Mutating a minibinder against a DUF1330 protein

The target is a DUF1330 domain-containing protein from Alphaproteobacteria.

Target sequence: MLILAQFDLASADMALFELYENQVLGLLAKYGGKVRERVRSTDNGRELHLLEFPDAGALDAFRADPDRAALQPLWLKTGATSSLTEVHRLSHP

Starting binder sequence: SKNKRRYLKIKFRPYYEKNGKKKEVEVEAIYDKKTKVLFVEILGLNLSKKEMREILEKLLKYLKEKGIPEEIIKQLKEIIELLK

Modelled complex:
Amino acid sequence: MLILAQFDLASADMALFELYENQVLGLLAKYGGKVRERVRSTDNGRELHLLEFPDAGALDAFRADPDRAALQPLWLKTGATSSLTEVHRLSHP
Amino acid sequence: SKNKRRYLKIKFRPYYEKNGKKKEVEVEAIYDKKTKVLFVEILGLNLSKKEMREILEKLLKYLKEKGIPEEIIKQLKEIIELLK
């Protein structure tokens, strides 16, 4: 299962965002999740993750992880916003 | 079958106001019945704290209308307080 996570960082506290992100990404391995790509725009205003999970159940368990949920106050202090979209790889011509 | 629902999952697509226009956003709530912890995520970019609070207040009304248990309602209210 492949997830595109997008982040708007234009108004974000980057130190808090990095603190949040390091902890949340550290939880992926617990559920067999992997960061396939992690990129940030050169102006630092946008970040993308391509995340891969074994299945939808693993994604659900990661999202509902109690340690992840406990990070919600920190997330809200960052001023960042996010979106998640299920995606599939395309072949190139 | 041992396939019990551990998670109560709610998807909700409220409208909110941005610059005088209605916009739609997805909000997801996941409640783990084992740990008793609510996780809420607004899936939308470029949202102010005021806009996020508006969106979560609409989720709160929706959960109350669905008869969601008070323990979950209480946790959502605590999350909303963080947006003041």

Every structure and every effect on binding described here is a computed prediction, not a measurement.

Which way does affinity shift when the binder has leucine in place of Lys9, alanine in place of Val40, phenylalanine in place of Leu82 and lysine in place of Leu83? Sharply downward, by prediction, so the starting design remains the parent, the best design so far. In it, Lys9 pairs with target Asp60, and the two leucines cover target Leu76, a greasy spot that may suit lysine poorly. The variant cannot be placed reliably, leaving the cause uncertain.

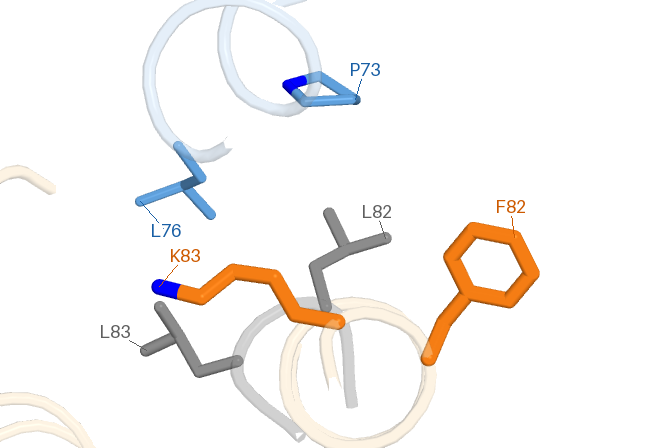
Binder Phe82 and Lys83 overlaid on the parent's pose near target Pro73 and Leu76, with old side chains gray, new ones orange and target residues blue. The close-ups each come from a single predicted structure, whose polar contacts are dashed; some don't hold up in repeat predictions, and the text doesn't count them.

True or false: glycine in place of Asn46, arginine in place of Met52 and valine in place of Leu82 change binding very little? False; predicted binding improves, and this becomes the parent. Arg52 hydrogen-bonds to the backbone of target Leu76, where methionine made no lasting contact. Val82 adds target Lys77 to its packing, and Gly46 keeps the backbone bond to target Thr81. Any of the three could be responsible.

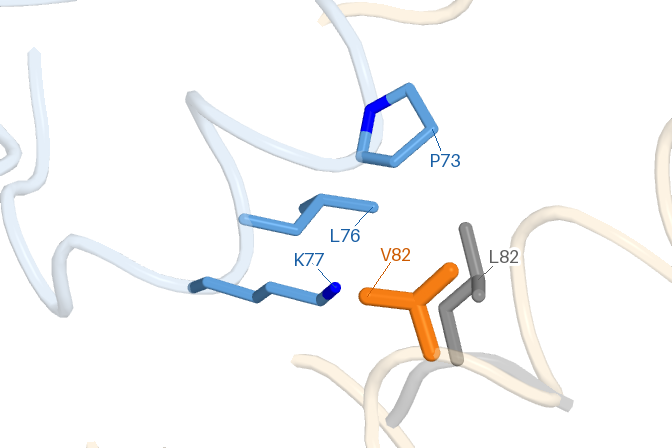
Valine in place of binder Leu82, beside target Pro73, Leu76 and Lys77.

Would a variant with tryptophan in place of Phe39 outcompete the parent? Plausibly not; they are predicted to be evenly matched, and the parent stays. Either ring rests against target Arg68, Ala69 and Gln72, so the extra bulk seems to add nothing.

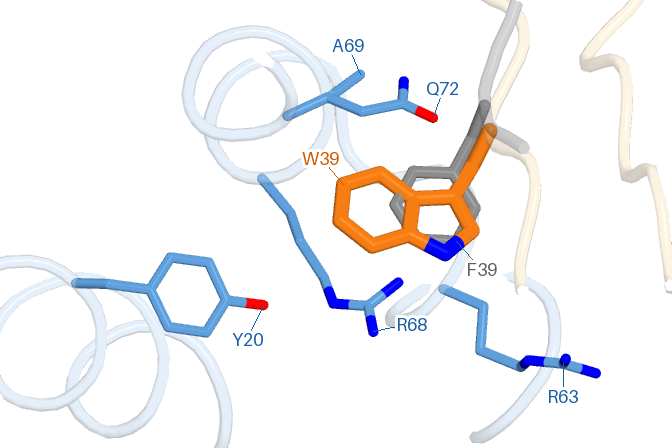
Tryptophan in place of binder Phe39, near target Arg68, Ala69 and Gln72.

In what direction, if any, does serine in place of Phe39 move binding? Upward in the prediction, and serine is carried forward. This strand position trades ring packing for a hydrogen bond to the backbone of target Arg63, while binder Val37 gains contact with target Pro66. A small hydroxyl side chain probably lets the strand fit the target's helical surface better.

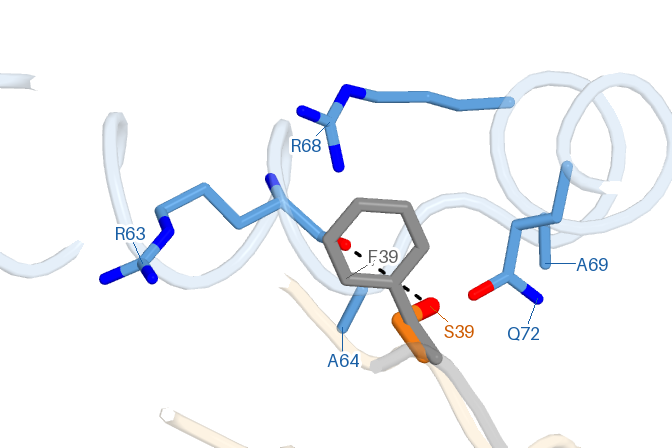
Serine in place of binder Phe39, near target Arg63, Arg68 and Gln72.

Would discarding a variant with tryptophan in place of Ser39, asparagine in place of Gly44, phenylalanine in place of Leu63 and leucine in place of Ile79 mean missing a better binder? No; predicted binding declines. Trp39 restores ring packing but forfeits the bond to target Arg63, a plausible cause given the previous trials. Asn44 keeps the backbone bond to target Ser82, Leu79 adds contact with target Leu76, and binder Phe63 stays off the interface.

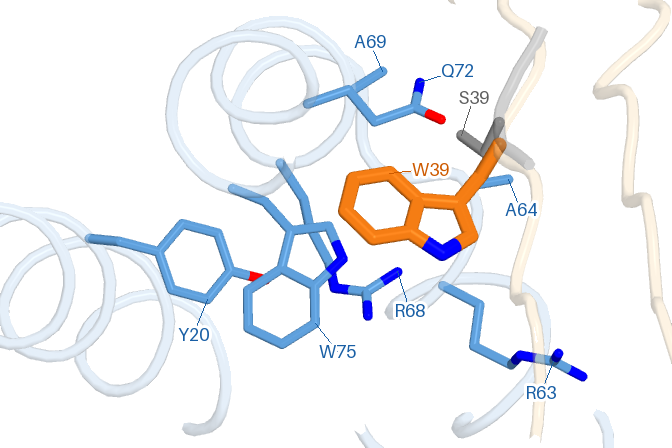
Tryptophan in place of binder Ser39, near target Arg63, Arg68, Ala69 and Gln72.

Would glutamate in place of Tyr15, aspartate in place of Gly44 and leucine in place of Ile79 hurt the binder's grip? No, predicted binding holds steady, and the parent stays. Binder position 15 lies outside the interface, and position 44 bonds to target Ser82 through its backbone, which aspartate preserves. Leu79 extends its packing from target Gln72 to Pro73 and Leu76 without evident benefit.

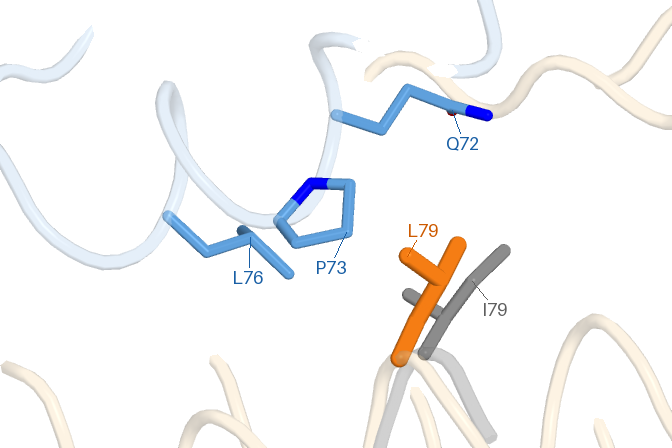
Leucine in place of binder Ile79, beside target Gln72, Pro73 and Leu76.

Which way does affinity shift with glutamine in place of Leu43, lysine in place of Leu47 and leucine in place of Val82? It is predicted to drop steeply. In the binder's loop, Gln43 swaps packing against target Leu84 for a bond to its backbone, and Lys47 only grazes target Thr81. Leu82 loses target Lys77. The lost packing may outweigh the new hydrogen bond.

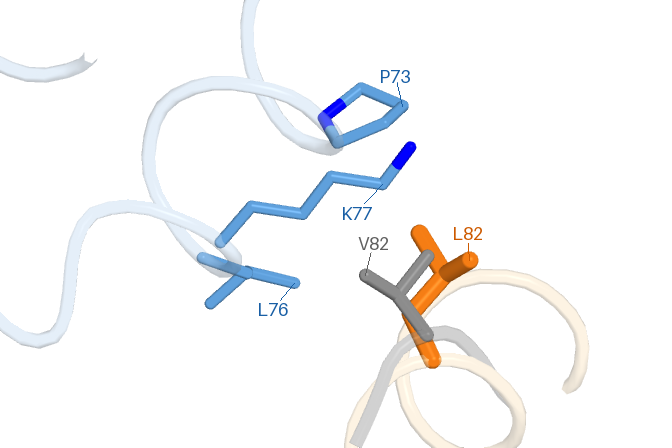
Leucine in place of binder Val82, beside target Pro73, Leu76 and Lys77.

True or false: alanine in place of Asp32, arginine in place of Glu41, valine in place of Leu45 and methionine in place of Arg52 change binding very little? False; modelled binding deteriorates. Arg41 finds new partners in target Tyr20, Trp75 and Ser82, but gives up salt bridges to target Arg63 and Arg68 and brings like charge near the latter. The shorter Val45 loses target Gln6, Phe7 and Ser83, and Met52 lacks the bond to target Leu76.

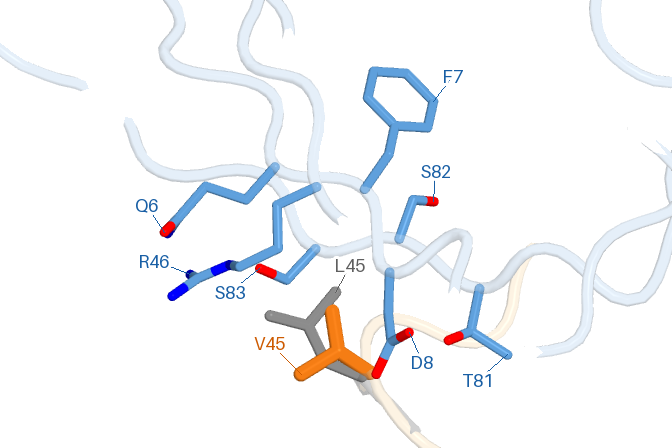
Valine in place of binder Leu45, near target Gln6, Phe7, Asp8, Ser82 and Ser83.

Would a variant with proline in place of Glu28, lysine in place of Leu38, alanine in place of Val82 and isoleucine in place of Leu83 outcompete the parent? No, it is predicted to lose badly. No dependable arrangement emerges to explain why. Proline cannot keep Glu28's salt bridge to target Arg63 and, lacking a backbone amide hydrogen, may also disrupt the binder's strand.

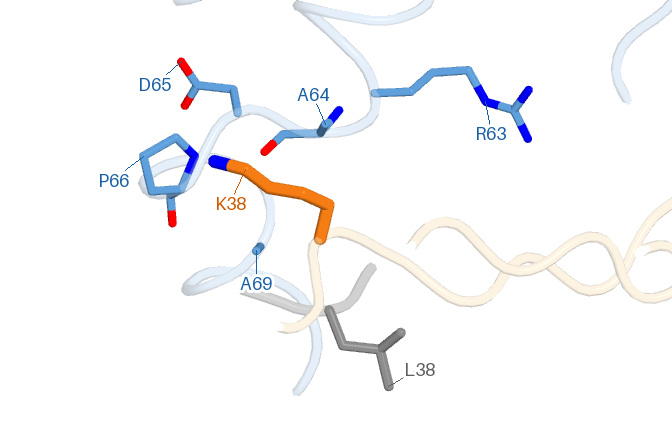
Lysine in place of binder Leu38, overlaid on the parent's pose near target Pro66 and Ala69.

In what direction, if any, do histidine in place of Glu28, methionine in place of both Ile30 and Val37, and isoleucine in place of Val82 move binding? Downward, as computed. His28 hydrogen-bonds to target Arg63 where glutamate made a salt bridge, and Met30 leaves that arginine for target Asp60 and Ala64. Met37 and Ile82 retain the earlier contacts, so a poorer match to the arginine is one possible cause.

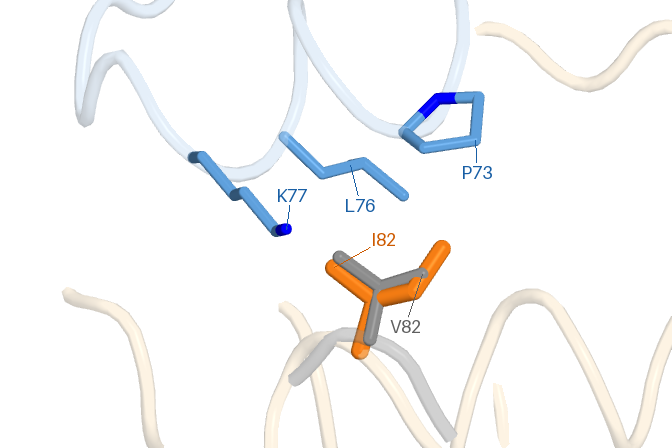
Isoleucine in place of binder Val82, beside target Pro73, Leu76 and Lys77.

Would skipping a variant with glutamine in place of Glu28, isoleucine in place of Val37, aspartate in place of Leu43 and proline in place of Gly46 mean missing a better binder? No; predicted binding falls sharply. Gln28 reduces the salt bridge with target Arg63 to a hydrogen bond, and Pro46 loses the backbone bond to target Thr81. Asp43 gains hydrogen bonds but stops packing against target Leu84, while Ile37 still meets target Pro66.

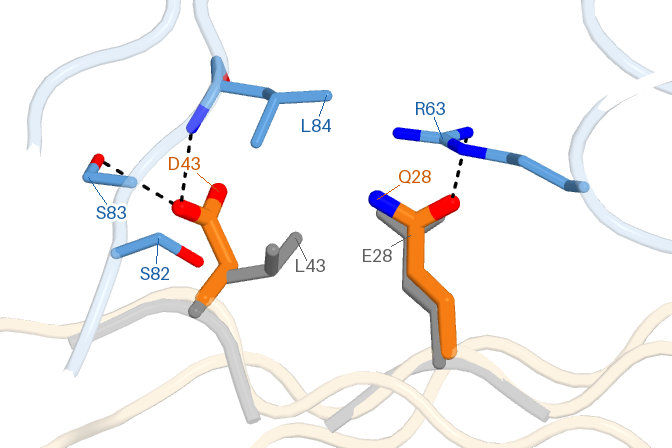
Aspartate in place of binder Leu43 and glutamine in place of Glu28, with target Arg63, Ser83 and Leu84.

Would tyrosine in place of Ile30, asparagine in place of Leu47 and phenylalanine in place of Leu83 hurt the binder's grip? Yes, it is expected to weaken greatly. Tyr30 gains hydrogen bonds to target Asp60 and Arg63, but Asn47 scarcely reaches target Thr81. Phe83 still meets target Leu76, yet binder Val37, Arg52 and Val82 all lose contacts, suggesting that the larger rings disturb the fit.

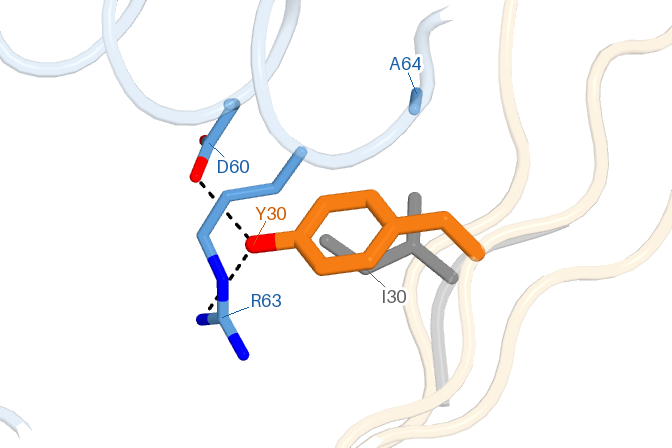
Tyrosine in place of binder Ile30, beside target Asp60, Arg63 and Ala64.

Which way does affinity shift with tryptophan in place of both Ile30 and Leu83, and asparagine in place of Ile42? Far downward, by prediction. Trp30 stays against target Arg63, while Asn42 and Trp83 bond to the target backbone at Leu84 and Leu76, respectively. However, the binder shifts, perhaps to accommodate the bulk, and loses contacts with target Asp60 and Pro66.

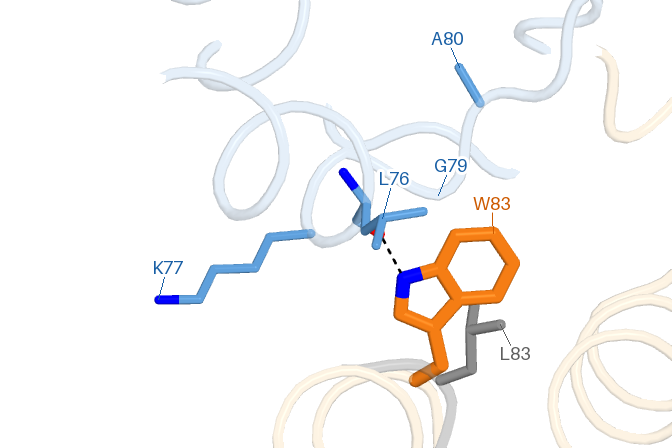
Tryptophan in place of binder Leu83 near target Leu76 and Gly79, with the parent overlaid on the new pose.

True or false: aspartate in place of Glu41 changes binding very little? True in the prediction, and the parent keeps glutamate. The shorter acid still bridges target Arg63 and Arg68, so charge appears to matter more than length here.

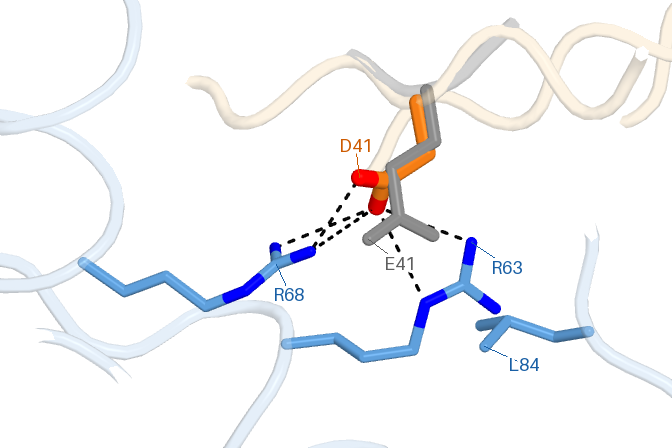
Aspartate in place of binder Glu41, with target Arg63, Arg68 and Leu84.

Would a variant with asparagine in place of Gly46, tyrosine in place of Arg52 and glutamate in place of Val82 outcompete the parent? No, it is predicted to trail far behind. Asn46 retains the bond to target Thr81. Tyr52 bonds to target Trp75 and lies against Leu76, but loses arginine's backbone partner. Glu82 keeps only target Pro73, perhaps because a charged group suits this largely nonpolar patch poorly.

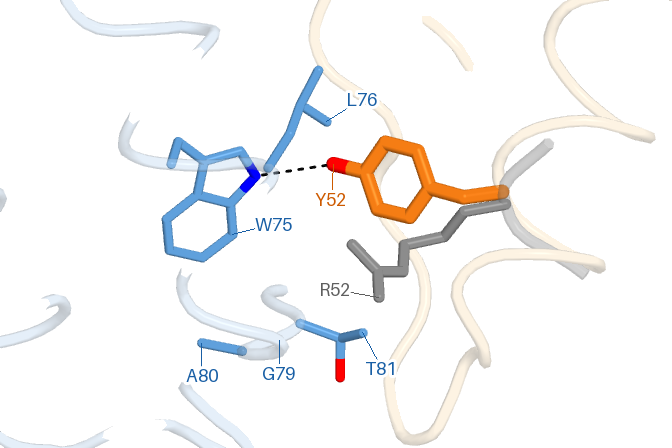
Tyrosine in place of binder Arg52, near target Trp75 and Leu76.

In what direction, if any, do aspartate in place of Glu28, asparagine in place of Asp32, lysine in place of Thr35 and threonine in place of Ser39 move binding? Upward, as computed, making this the parent. Asp28 and Thr39 preserve the salt bridge and hydrogen bond to target Arg63, and threonine, with its extra methyl, also meets target Gln72. Asn32 bonds to the backbone of target Ala64, and Lys35 leans on target Pro66. The gain cannot be assigned to one mutation.

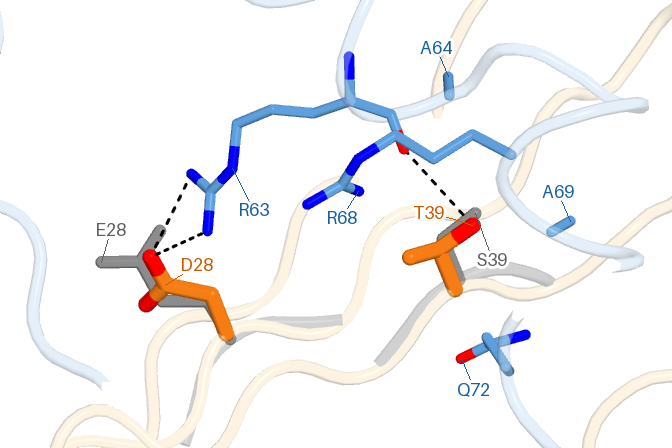
Threonine in place of binder Ser39 and aspartate in place of Glu28, near target Arg63 and Gln72.

Would dropping a variant with tyrosine in place of Leu38, arginine in place of Glu41 and threonine in place of Leu45 mean missing a better binder? No; predicted binding is much poorer, and its placement is uncertain. The parent's contacts suggest that Arg41 could repel target Arg63 and Arg68, while threonine may be too short and polar to replace leucine against the target's strands.

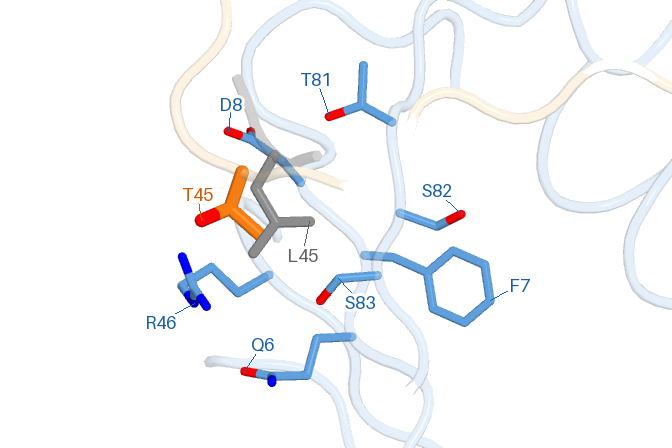
Threonine in place of binder Leu45, with target Gln6, Phe7, Asp8, Ser82 and Ser83.

Would leucine in place of Val40, glutamate in place of Arg52 and valine in place of Leu83 hurt the binder's grip? Yes, modelled binding weakens. Leu40 and Val83 keep their contacts with target Gln72 and Leu76, but glutamate cannot donate arginine's hydrogen bond to the target backbone. That loss may contribute, as may reduced packing by binder Thr39 and Val82.

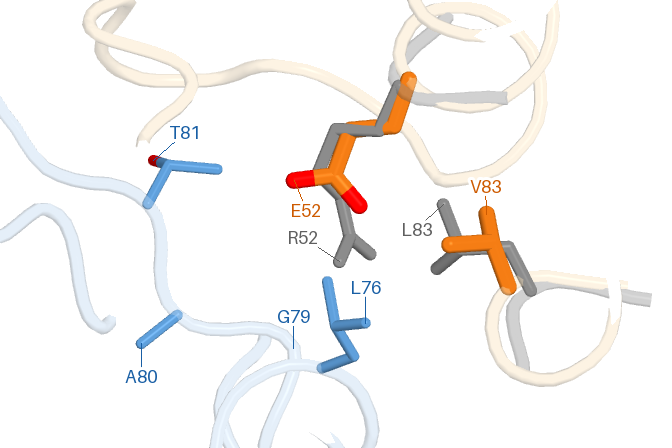
Glutamate in place of binder Arg52 and valine in place of Leu83, near target Leu76, Ala80 and Thr81.

Which way does affinity shift with leucine in place of Lys9 alone? Neither way; predicted affinity is about unchanged, and the parent stays. The salt bridge to target Asp60 disappears while binder Tyr7 gains contact with target Ala61, so that bridge seems dispensable.

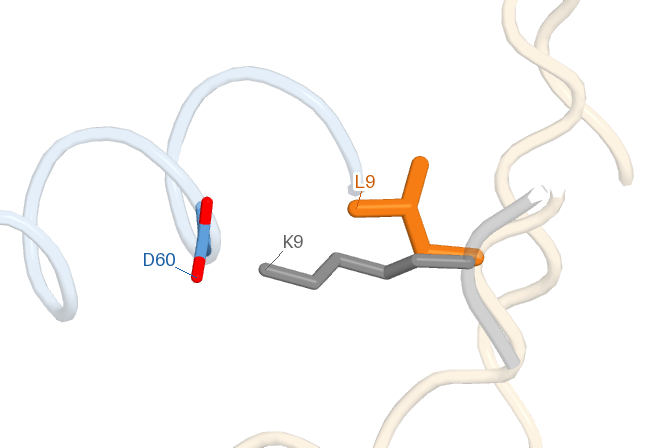
Leucine in place of binder Lys9, with target Asp60.

The best design is this last parent, predicted to bind far better than the start and with a confidently modelled interface. Its mutations give it Asp28, Asn32, Lys35, Thr39, Gly46, Arg52 and Val82.

Final binder sequence: SKNKRRYLKIKFRPYYEKNGKKKEVEVDAIYNKKKKVLTVEILGLGLSKKERREILEKLLKYLKEKGIPEEIIKQLKEIIEVLK

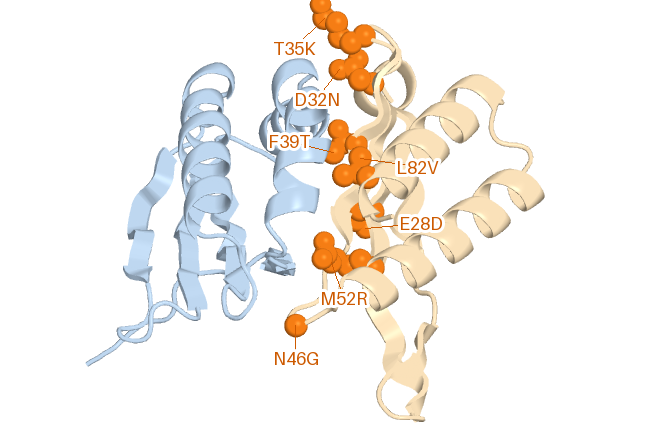
The final complex, with the target pale blue, the binder pale orange and side chains that differ from the start as orange spheres.

Along the binder's strands, the predictions favor acids at positions 28 and 41, the first facing target Arg63 and the second both Arg63 and Arg68. They also favor a small hydroxyl side chain over a ring at binder position 39, the only improvement traced to a single mutation. Binder positions 38 and 40 hold target Gln72 through their backbones, with Asn32 and Lys35 adding contacts nearby.

The remaining preferences are inferred from grouped mutations. The predictions favor leucines at binder positions 43 and 45 against the target's strands, with backbone bonds from 44 and 46 to target Ser82 and Thr81. Around target Leu76, they favor arginine at binder position 52, valine at 82 and leucine at 83. They disfavor variants with positive charge at binder position 41, proline at 28 or 46, polar replacements for the loop leucines, or large rings at 30 and 83, even when new hydrogen bonds appear.